# Fitting a minibinder to a Planococcus thioesterase

An arginine projects from a loop on the acyl-CoA thioesterase of Planococcus, a positive charge between a patch of hydrophobic side chains and the exposed edge of a β-strand. That surface was the site for a 63-residue minibinder.

Target sequence: MFISQPFDEFLEVRYERITDTSVKVTLPIKPIFTASSGFIRGGIISTLADAALRNAISPDEHGRPKVAAVDVNVTFLKKSKSTTLIARAFAVKEGANLTHADCIIHDEHDQVIAKAKAILFNH

Starting binder: MLSRAQWDAIFDEFDGMLGLAPWSSSADEDDDKPYTVRYVEDPEGDGAFDRLMELIEEARRQQ

Modelled complex:
């Protein structure tokens, strides 16, 4: 069970639940996702990170999200012209009110191109 | 059917809303420094991602 927003559907991201606290999200790169340089746009990479972090914690038995992102930090490490990006997001610490989650984004050649971290508010 | 120029304009605005215009527009691969952005999500769900979808729909209606 996954939490999708309309833009995630436009991108055609693919979700895979790894555990109740970790997710894999795959994004095939369309030409419109790149800048004139041919490099994948930061906004697209940030969207992928957001989709992964939003789904790091499995929803409840009714499909409702258990968390909401409050504070997101994205660090861009390397420019990429790859045809696919993969995000892996996972909970690092589940506190009473806050969950801390990390996300690593790599290309199809296993080169890490970005990372993110989020503070998620527990419902 | 949006043109590439129309897509570029929409995504340039989106990058701008996220503070990513400098990084996205650069062709320079020499990155001794990571580029970092931080943003706070609004629980009401009315941020840059919703605005991007509105821009796309507006552009399609004007075709």
């Amino acid at each position: 069970m996954f939490i999708s927003q309309p833009f995630d559907e436009f991108l055609e991201v693919r979700y895979e639940r790894i555990t109740d606290t970790s997710v894999k999200v795959t994004l095939p790169i369309k030409p419109i996702f790149t800048a004139s340089s041919g490099f994948i746009r930061g906004g697209i990479i940030s969207t992928l990170a957001d989709a992964a972090l939003r789904n790091a914690i499995s929803p409840d038995e009714h499909g409702r999200p258990k968390v909401a992102a409050v504070d997101v930090n994205v660090t861009f490490l390397k420019k990429s012209k790859s045809t696919t990006l993969i995000a892996r997001a996972f909970a690092v610490k589940e506190g009473a009110n806050l969950t801390h989650a990390d996300c690593i984004i790599h290309d199809e050649h296993d080169q890490v191109i970005a990372k993110a971290k989020a503070i998620l508010f527990n419902h | 059917m949006l043109s590439r120029a129309q897509w570029d304009a929409i995504f340039d605005e989106f990058d701008g809303m996220l503070g990513l215009a400098p990084w996205s527009s650069s062709a320079d691969e020499d990155d001794d420094k990571p580029y970092t952005v931080r943003y706070v999500e609004d629980p009401e769900g009315d941020g840059a991602f919703d605005r991007l979808m509105e821009l796309i729909e507006e552009a399609r209606r004007q075709q």

Every structure and outcome here is a computer's prediction, and none was measured in a lab.

At the start, the binder's first helix set D8, D12 and D15 against that arginine, the target's R41. Its second helix covered target G42 and F76, its strand paired with target V70 through F76, and its third helix rested on target P6 and F7. Each trial mutated the reference, the best binder so far, and was compared with it.

## The strand edge and the arginine

Trial 1, E29→S/Y39→F/P43→L, was predicted to bind far better. On the binder's strand, F39 kept its backbone pairing and packing with target V72 and also reached V74, plausibly because a ring without a hydroxyl suits those valines. In the loops, S29 touched target F39 as glutamate had, and L43 made no steady contact. All three mutations entered the reference, their separate effects unknown.

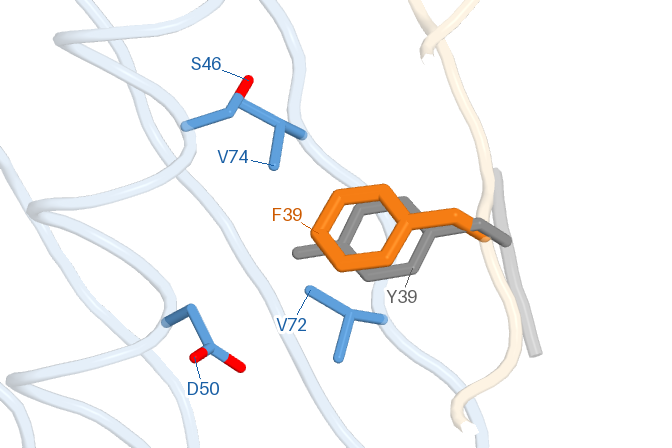
Y39→F near target S46, D50, V72 and V74, with the old side chain gray, the new one orange and target residues blue. The close-ups each come from a single predicted structure, whose polar contacts are dashed; the description keeps to bonds found in a majority of the models.

Trial 2, F11→M/D15→L/K33→Y, was expected to reduce affinity sharply. The variant could not be placed on the target with confidence. In the first helix, F11 had packed against target F7, I32 and R41, while D15 had bonded to R41 and the G43 backbone, which leucine's side chain cannot do. Loop residue K33 had only grazed the target, so the helix mutations were the likelier cause.

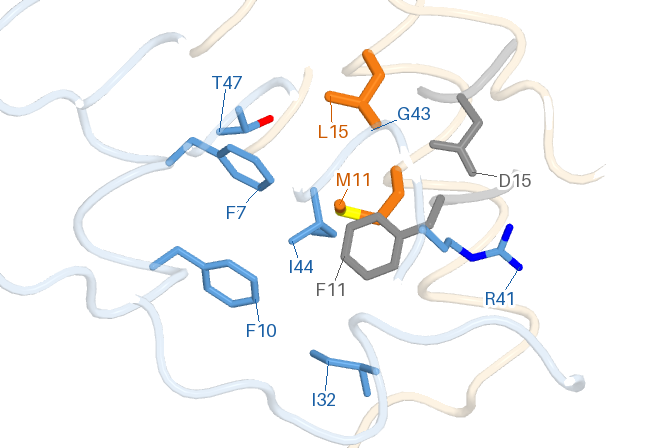
F11→M/D15→L among target F7, I32, R41 and G43.

In trial 3, Y35→M/M53→F was far inferior by the score. Binder M35 preserved the strand's backbone bond to target F76 but no longer packed on its ring. In the third helix, F53 held target P6 and lost F7. Either loss of hydrophobic contact could have mattered.

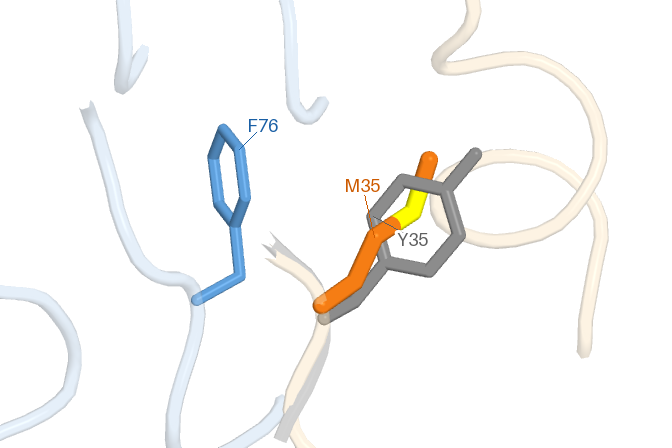
Y35→M beside target F76.

Trial 4, S26→A/E41→N, was predicted to be harmless, with no real gain. The binder's loop still bonded to target K79 through its backbone, which needs no serine. At the strand's end, N41 gained a hydrogen bond to target D50 but lost the backbone pairing with V70, perhaps an even trade. The reference stayed.

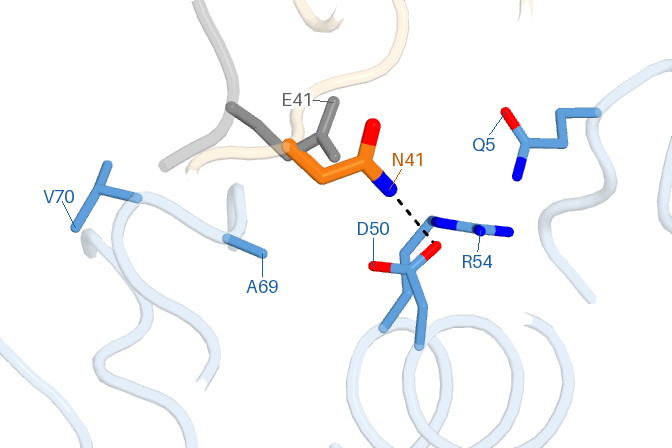
E41→N near target Q5, D50, R54 and V70.

## The second helix and the strand's flanks

Trial 5 brought L20→D/D31→T and was predicted to be very harmful. The binder's L20 had covered target G42 and F76, and aspartate, short and charged, held neither. Loop position 31 was marginal before and after, which suggested that losing the leucine was the main cost.

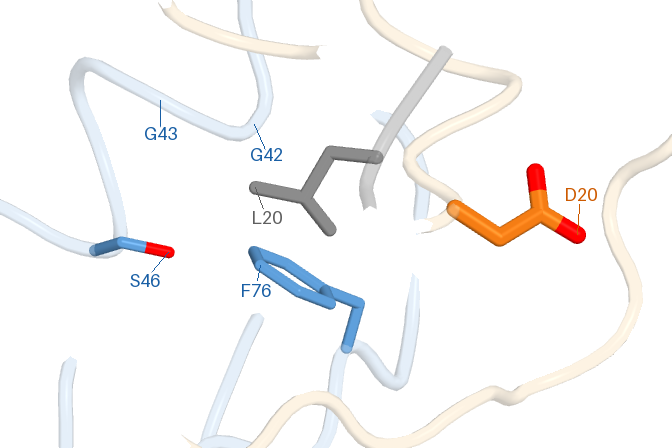
L20→D near target G42 and F76.

The four mutations of trial 6, W7→F/K33→V/V37→A/L52→V, were expected to enhance affinity. Binder F7 still packed on target F10 and I32, A37 still paired with V74, V52 still met target F7, and V33 had no steady contact. Nearby, binder R4 gained contacts with target P31 and I32. Smaller side chains may have let the helices settle closer, and all four were carried forward.

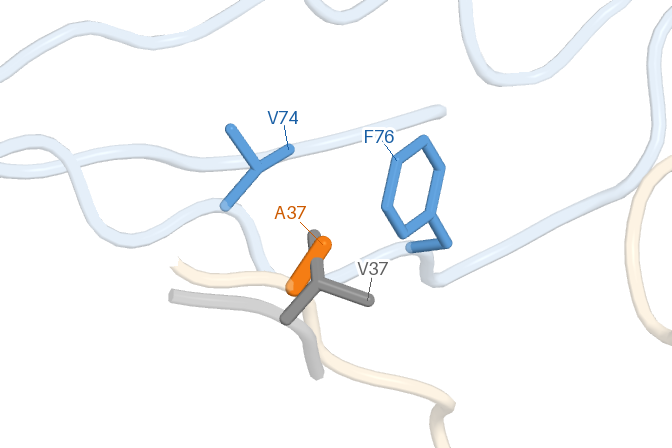
V37→A beside target V74 and F76.

Trial 7, S29→E/E41→H/L43→P, came out level by the score. Binder H41 replaced a repulsion from target D50 with a hydrogen bond. However, proline gave up the contacts that L43 had by then made with target R54, V67 and A68. Position 29 touched target F39 either way. Gain and loss may have cancelled, and nothing was kept.

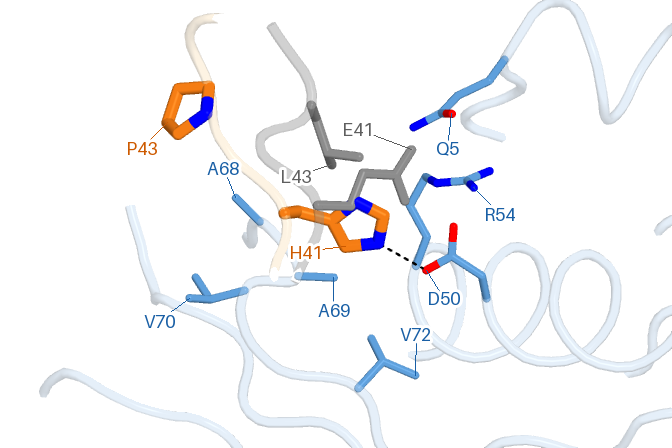
E41→H/L43→P near target D50, R54, A68 and V70.

With W23→Y/E41→N, trial 8 was predicted to bind better. Like tryptophan, the binder's Y23 packed on target G42, I45, F76 and K79, and its hydroxyl added a bond to the K78 backbone. Binder N41 bonded to target Q5 and D50 without charge repulsion, this time keeping the V70 pairing. Binder V33 also settled onto target L77, K78 and K79. Both mutations joined the reference; asparagine's neutral showing in trial 4 hinted at a role for tyrosine without isolating it.

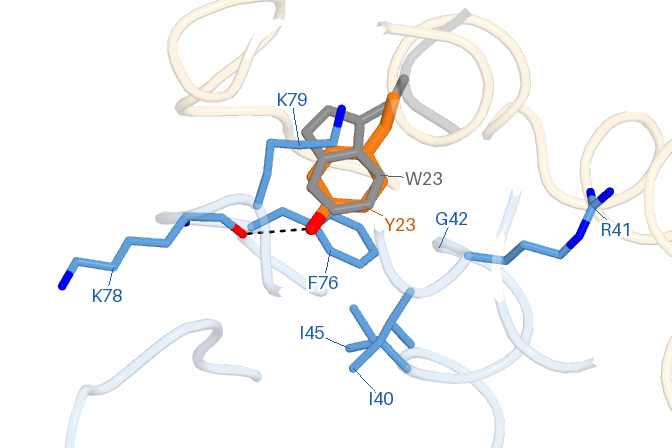
W23→Y among target G42, I45, F76, K78 and K79.

## The first helix and the loops

Trial 9, R4→L/D15→I/Y35→D/F49→Y, was expected to reduce affinity greatly. No reliable binding arrangement emerged. The mutations removed binder R4's hydrogen bonds to target P31 and T34, D15's salt bridge to R41 and Y35's ring against F76. They also altered F49, which had packed on target T47 and D50. With so much disturbed, no single cause stood out.

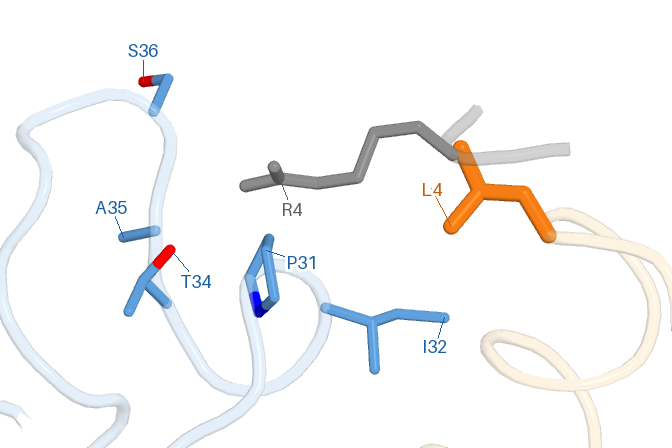
R4→L near target P31, I32 and T34.

For trial 10, F14→I/Y23→F/T36→L/L43→F, the prediction was much worse binding. Binder F43 spread over more of the target, including Q5, R54 and V70. But F23 lost its hold on the pocket by target F76, I14 no longer reached G43, and L36 merely packed on T75 where threonine had hydrogen bonded. The new loop contacts apparently could not make up for this.

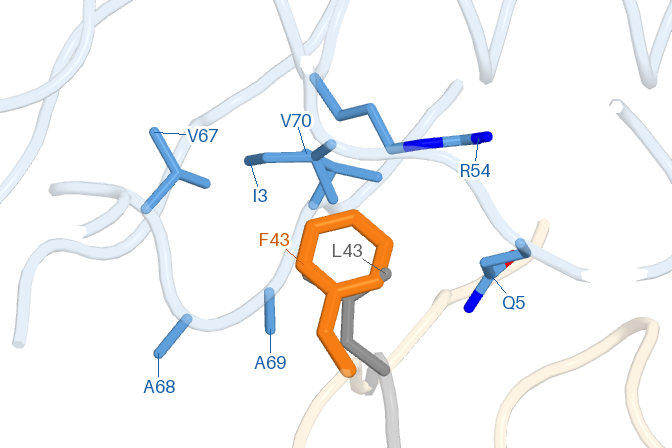
L43→F near target Q5, R54, V67, A68 and V70.

Trial 11, P34→L/Y35→F/L43→H/R60→H, was markedly inferior by the score. Binder F35 retained its contacts with target F76, and positions 34 and 60 had been peripheral. H43 lost leucine's packing on target V67 and A68, and binder R4 loosened its grip on I32 and T34. Since proline had been tolerated at 43, the contacts did not fully explain so large a drop.

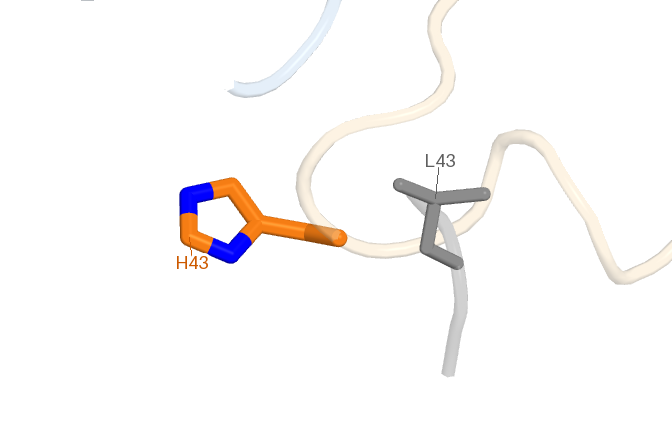
L43→H, with the old binder laid onto the new pose and no target residue close enough to draw.

In trial 12, F11→L/D12→Y was predicted to be severely harmful. The binder's position on the target became uncertain. Its F11 ring had lain against target F7, I32 and R41, and D12 had paired with R41's charge. As in trial 2, replacing that ring together with a neighboring acid seemed to undo an anchor.

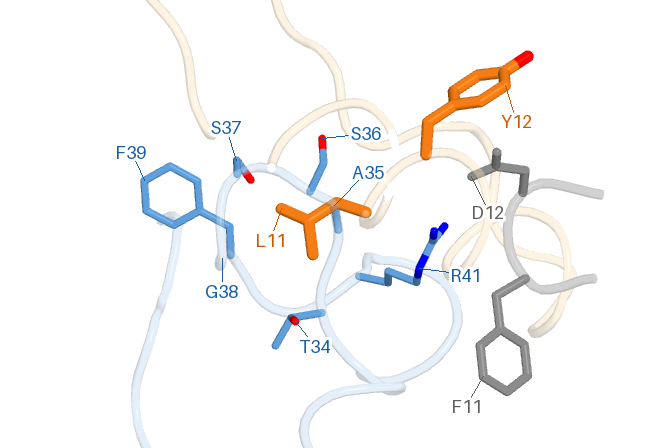
F11→L/D12→Y laid onto the earlier design's pose, near target S36, F39 and R41.

## Along the strand and around its last phenylalanine

Trial 13, S24→A/Y35→H/F39→I, was predicted to bind much worse. Alanine lacked the hydroxyl that had tied the binder's second helix to the target's G42 backbone. On the strand, H35 stopped packing on target F76, and I39 lost D50 and V74. Both strand positions kept their backbone bonds, suggesting that pairing alone was not enough.

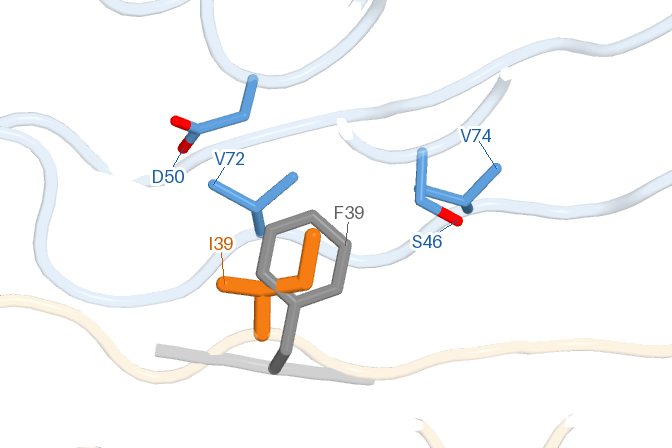
F39→I near target S46, D50, V72 and V74.

D42→Q/R60→L, in trial 14, was expected to reduce affinity substantially. Both binder residues, one in a loop and one in the third helix, had only brushed the target. Yet the binder shifted, and its V33 left target L77, K78 and K79. The original contacts offered no clear reason.

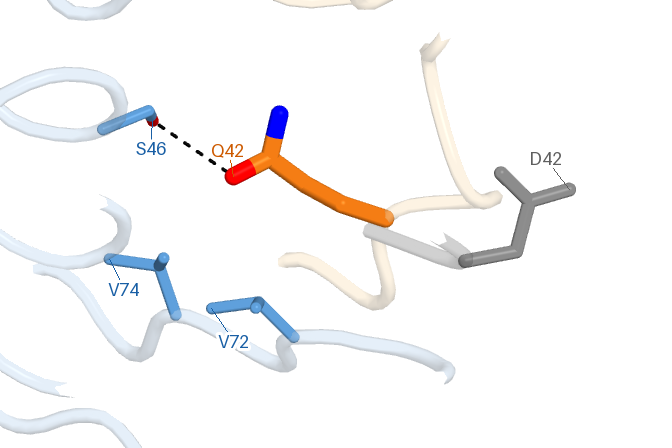
D42→Q near target S46, V72 and V74, with the old binder laid onto the new pose.

Trial 15, D8→N/D12→E/Y23→H/S24→G, ranked far inferior by the score. Binder N8 kept only a hydrogen bond to target R41, and E12, though still acidic, scarcely reached it. In the second helix, H23 and G24 made no steady contact. Two regions weakened at once, so either could have been responsible.

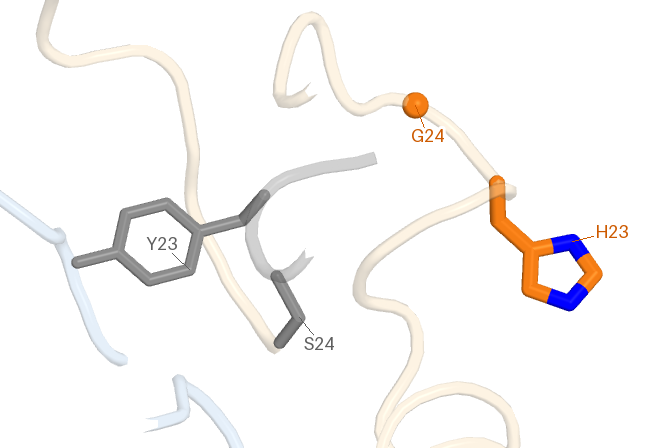
Y23→H/S24→G, with the old binder laid onto the new pose and no target residue near enough to show.

Trial 16, Y23→F/N41→R, was predicted to be strongly harmful. Binder F23 touched only target R41 and G42, losing I45, F76, K78 and K79, perhaps for want of a polar group on its ring. The binder's new arginine formed a salt bridge with target D50 but also sat near the positive R54, which may have offset that gain.

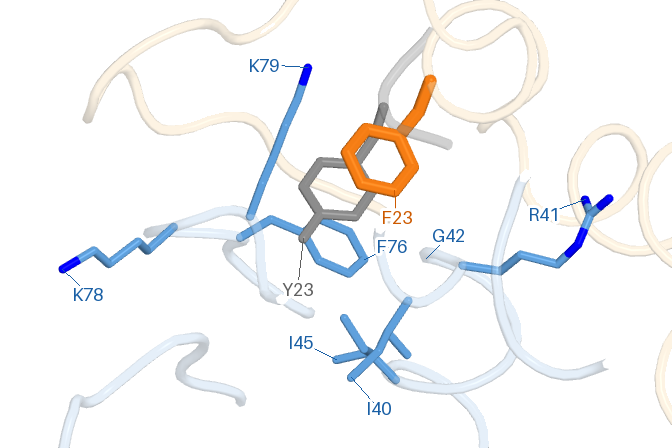
Y23→F near target R41, G42, I45, F76 and K79.

With Y23→R/T36→F, trial 17 was predicted to bind worse. Binder R23 found no steady contact, plausibly a poor match for a partly hydrophobic pocket edged by lysines, and its neighbors lost their bonds to target G42 and K79. On the binder's strand, F36 gave up the hydrogen bond to target T75.

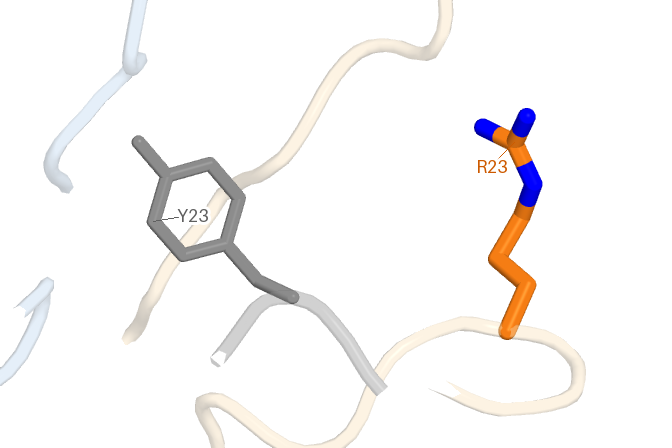
Y23→R, with the old binder laid onto the new pose and no target residue within drawing range.

## What the target wants

The best design came from trial 8 and carried the mutations of trials 1, 6 and 8. It was predicted to bind far better than the start, with a confidently modelled interface.

Final binder: MLSRAQFDAIFDEFDGMLGLAPYSSSADSDDDVPYTARFVNDLEGDGAFDRVMELIEEARRQQ

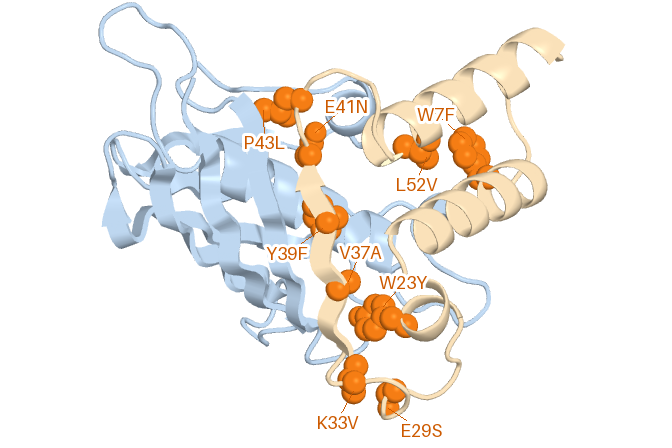
The final complex, with the target pale blue, the binder pale orange and side chains that differ from the start as orange spheres.

The predictions favored binder aspartates at 8, 12 and 15 around target R41, with F11 packed beside them and R4 bonding to the target's T34 loop. Around target G42 and F76, they favored a hydrophobic L20, a hydroxyl at 24 and an aromatic at 23 able to donate a hydrogen bond, preferably tyrosine. The binder's strand did best paired with target V70 through F76, carrying rings at 35 and 39 and a neutral, polar N41 facing D50. Modest hydrophobic side chains at binder 7, 52 and 53 suited the patch around target F7 and F10.

Because mutations came in groups, these preferences remain inferences. The predictions argued against stripping acids from around target R41, putting charge at binder 20 or 23, replacing the rings at 11, 35 and 39, and assuming that a residue with little target contact is free to change.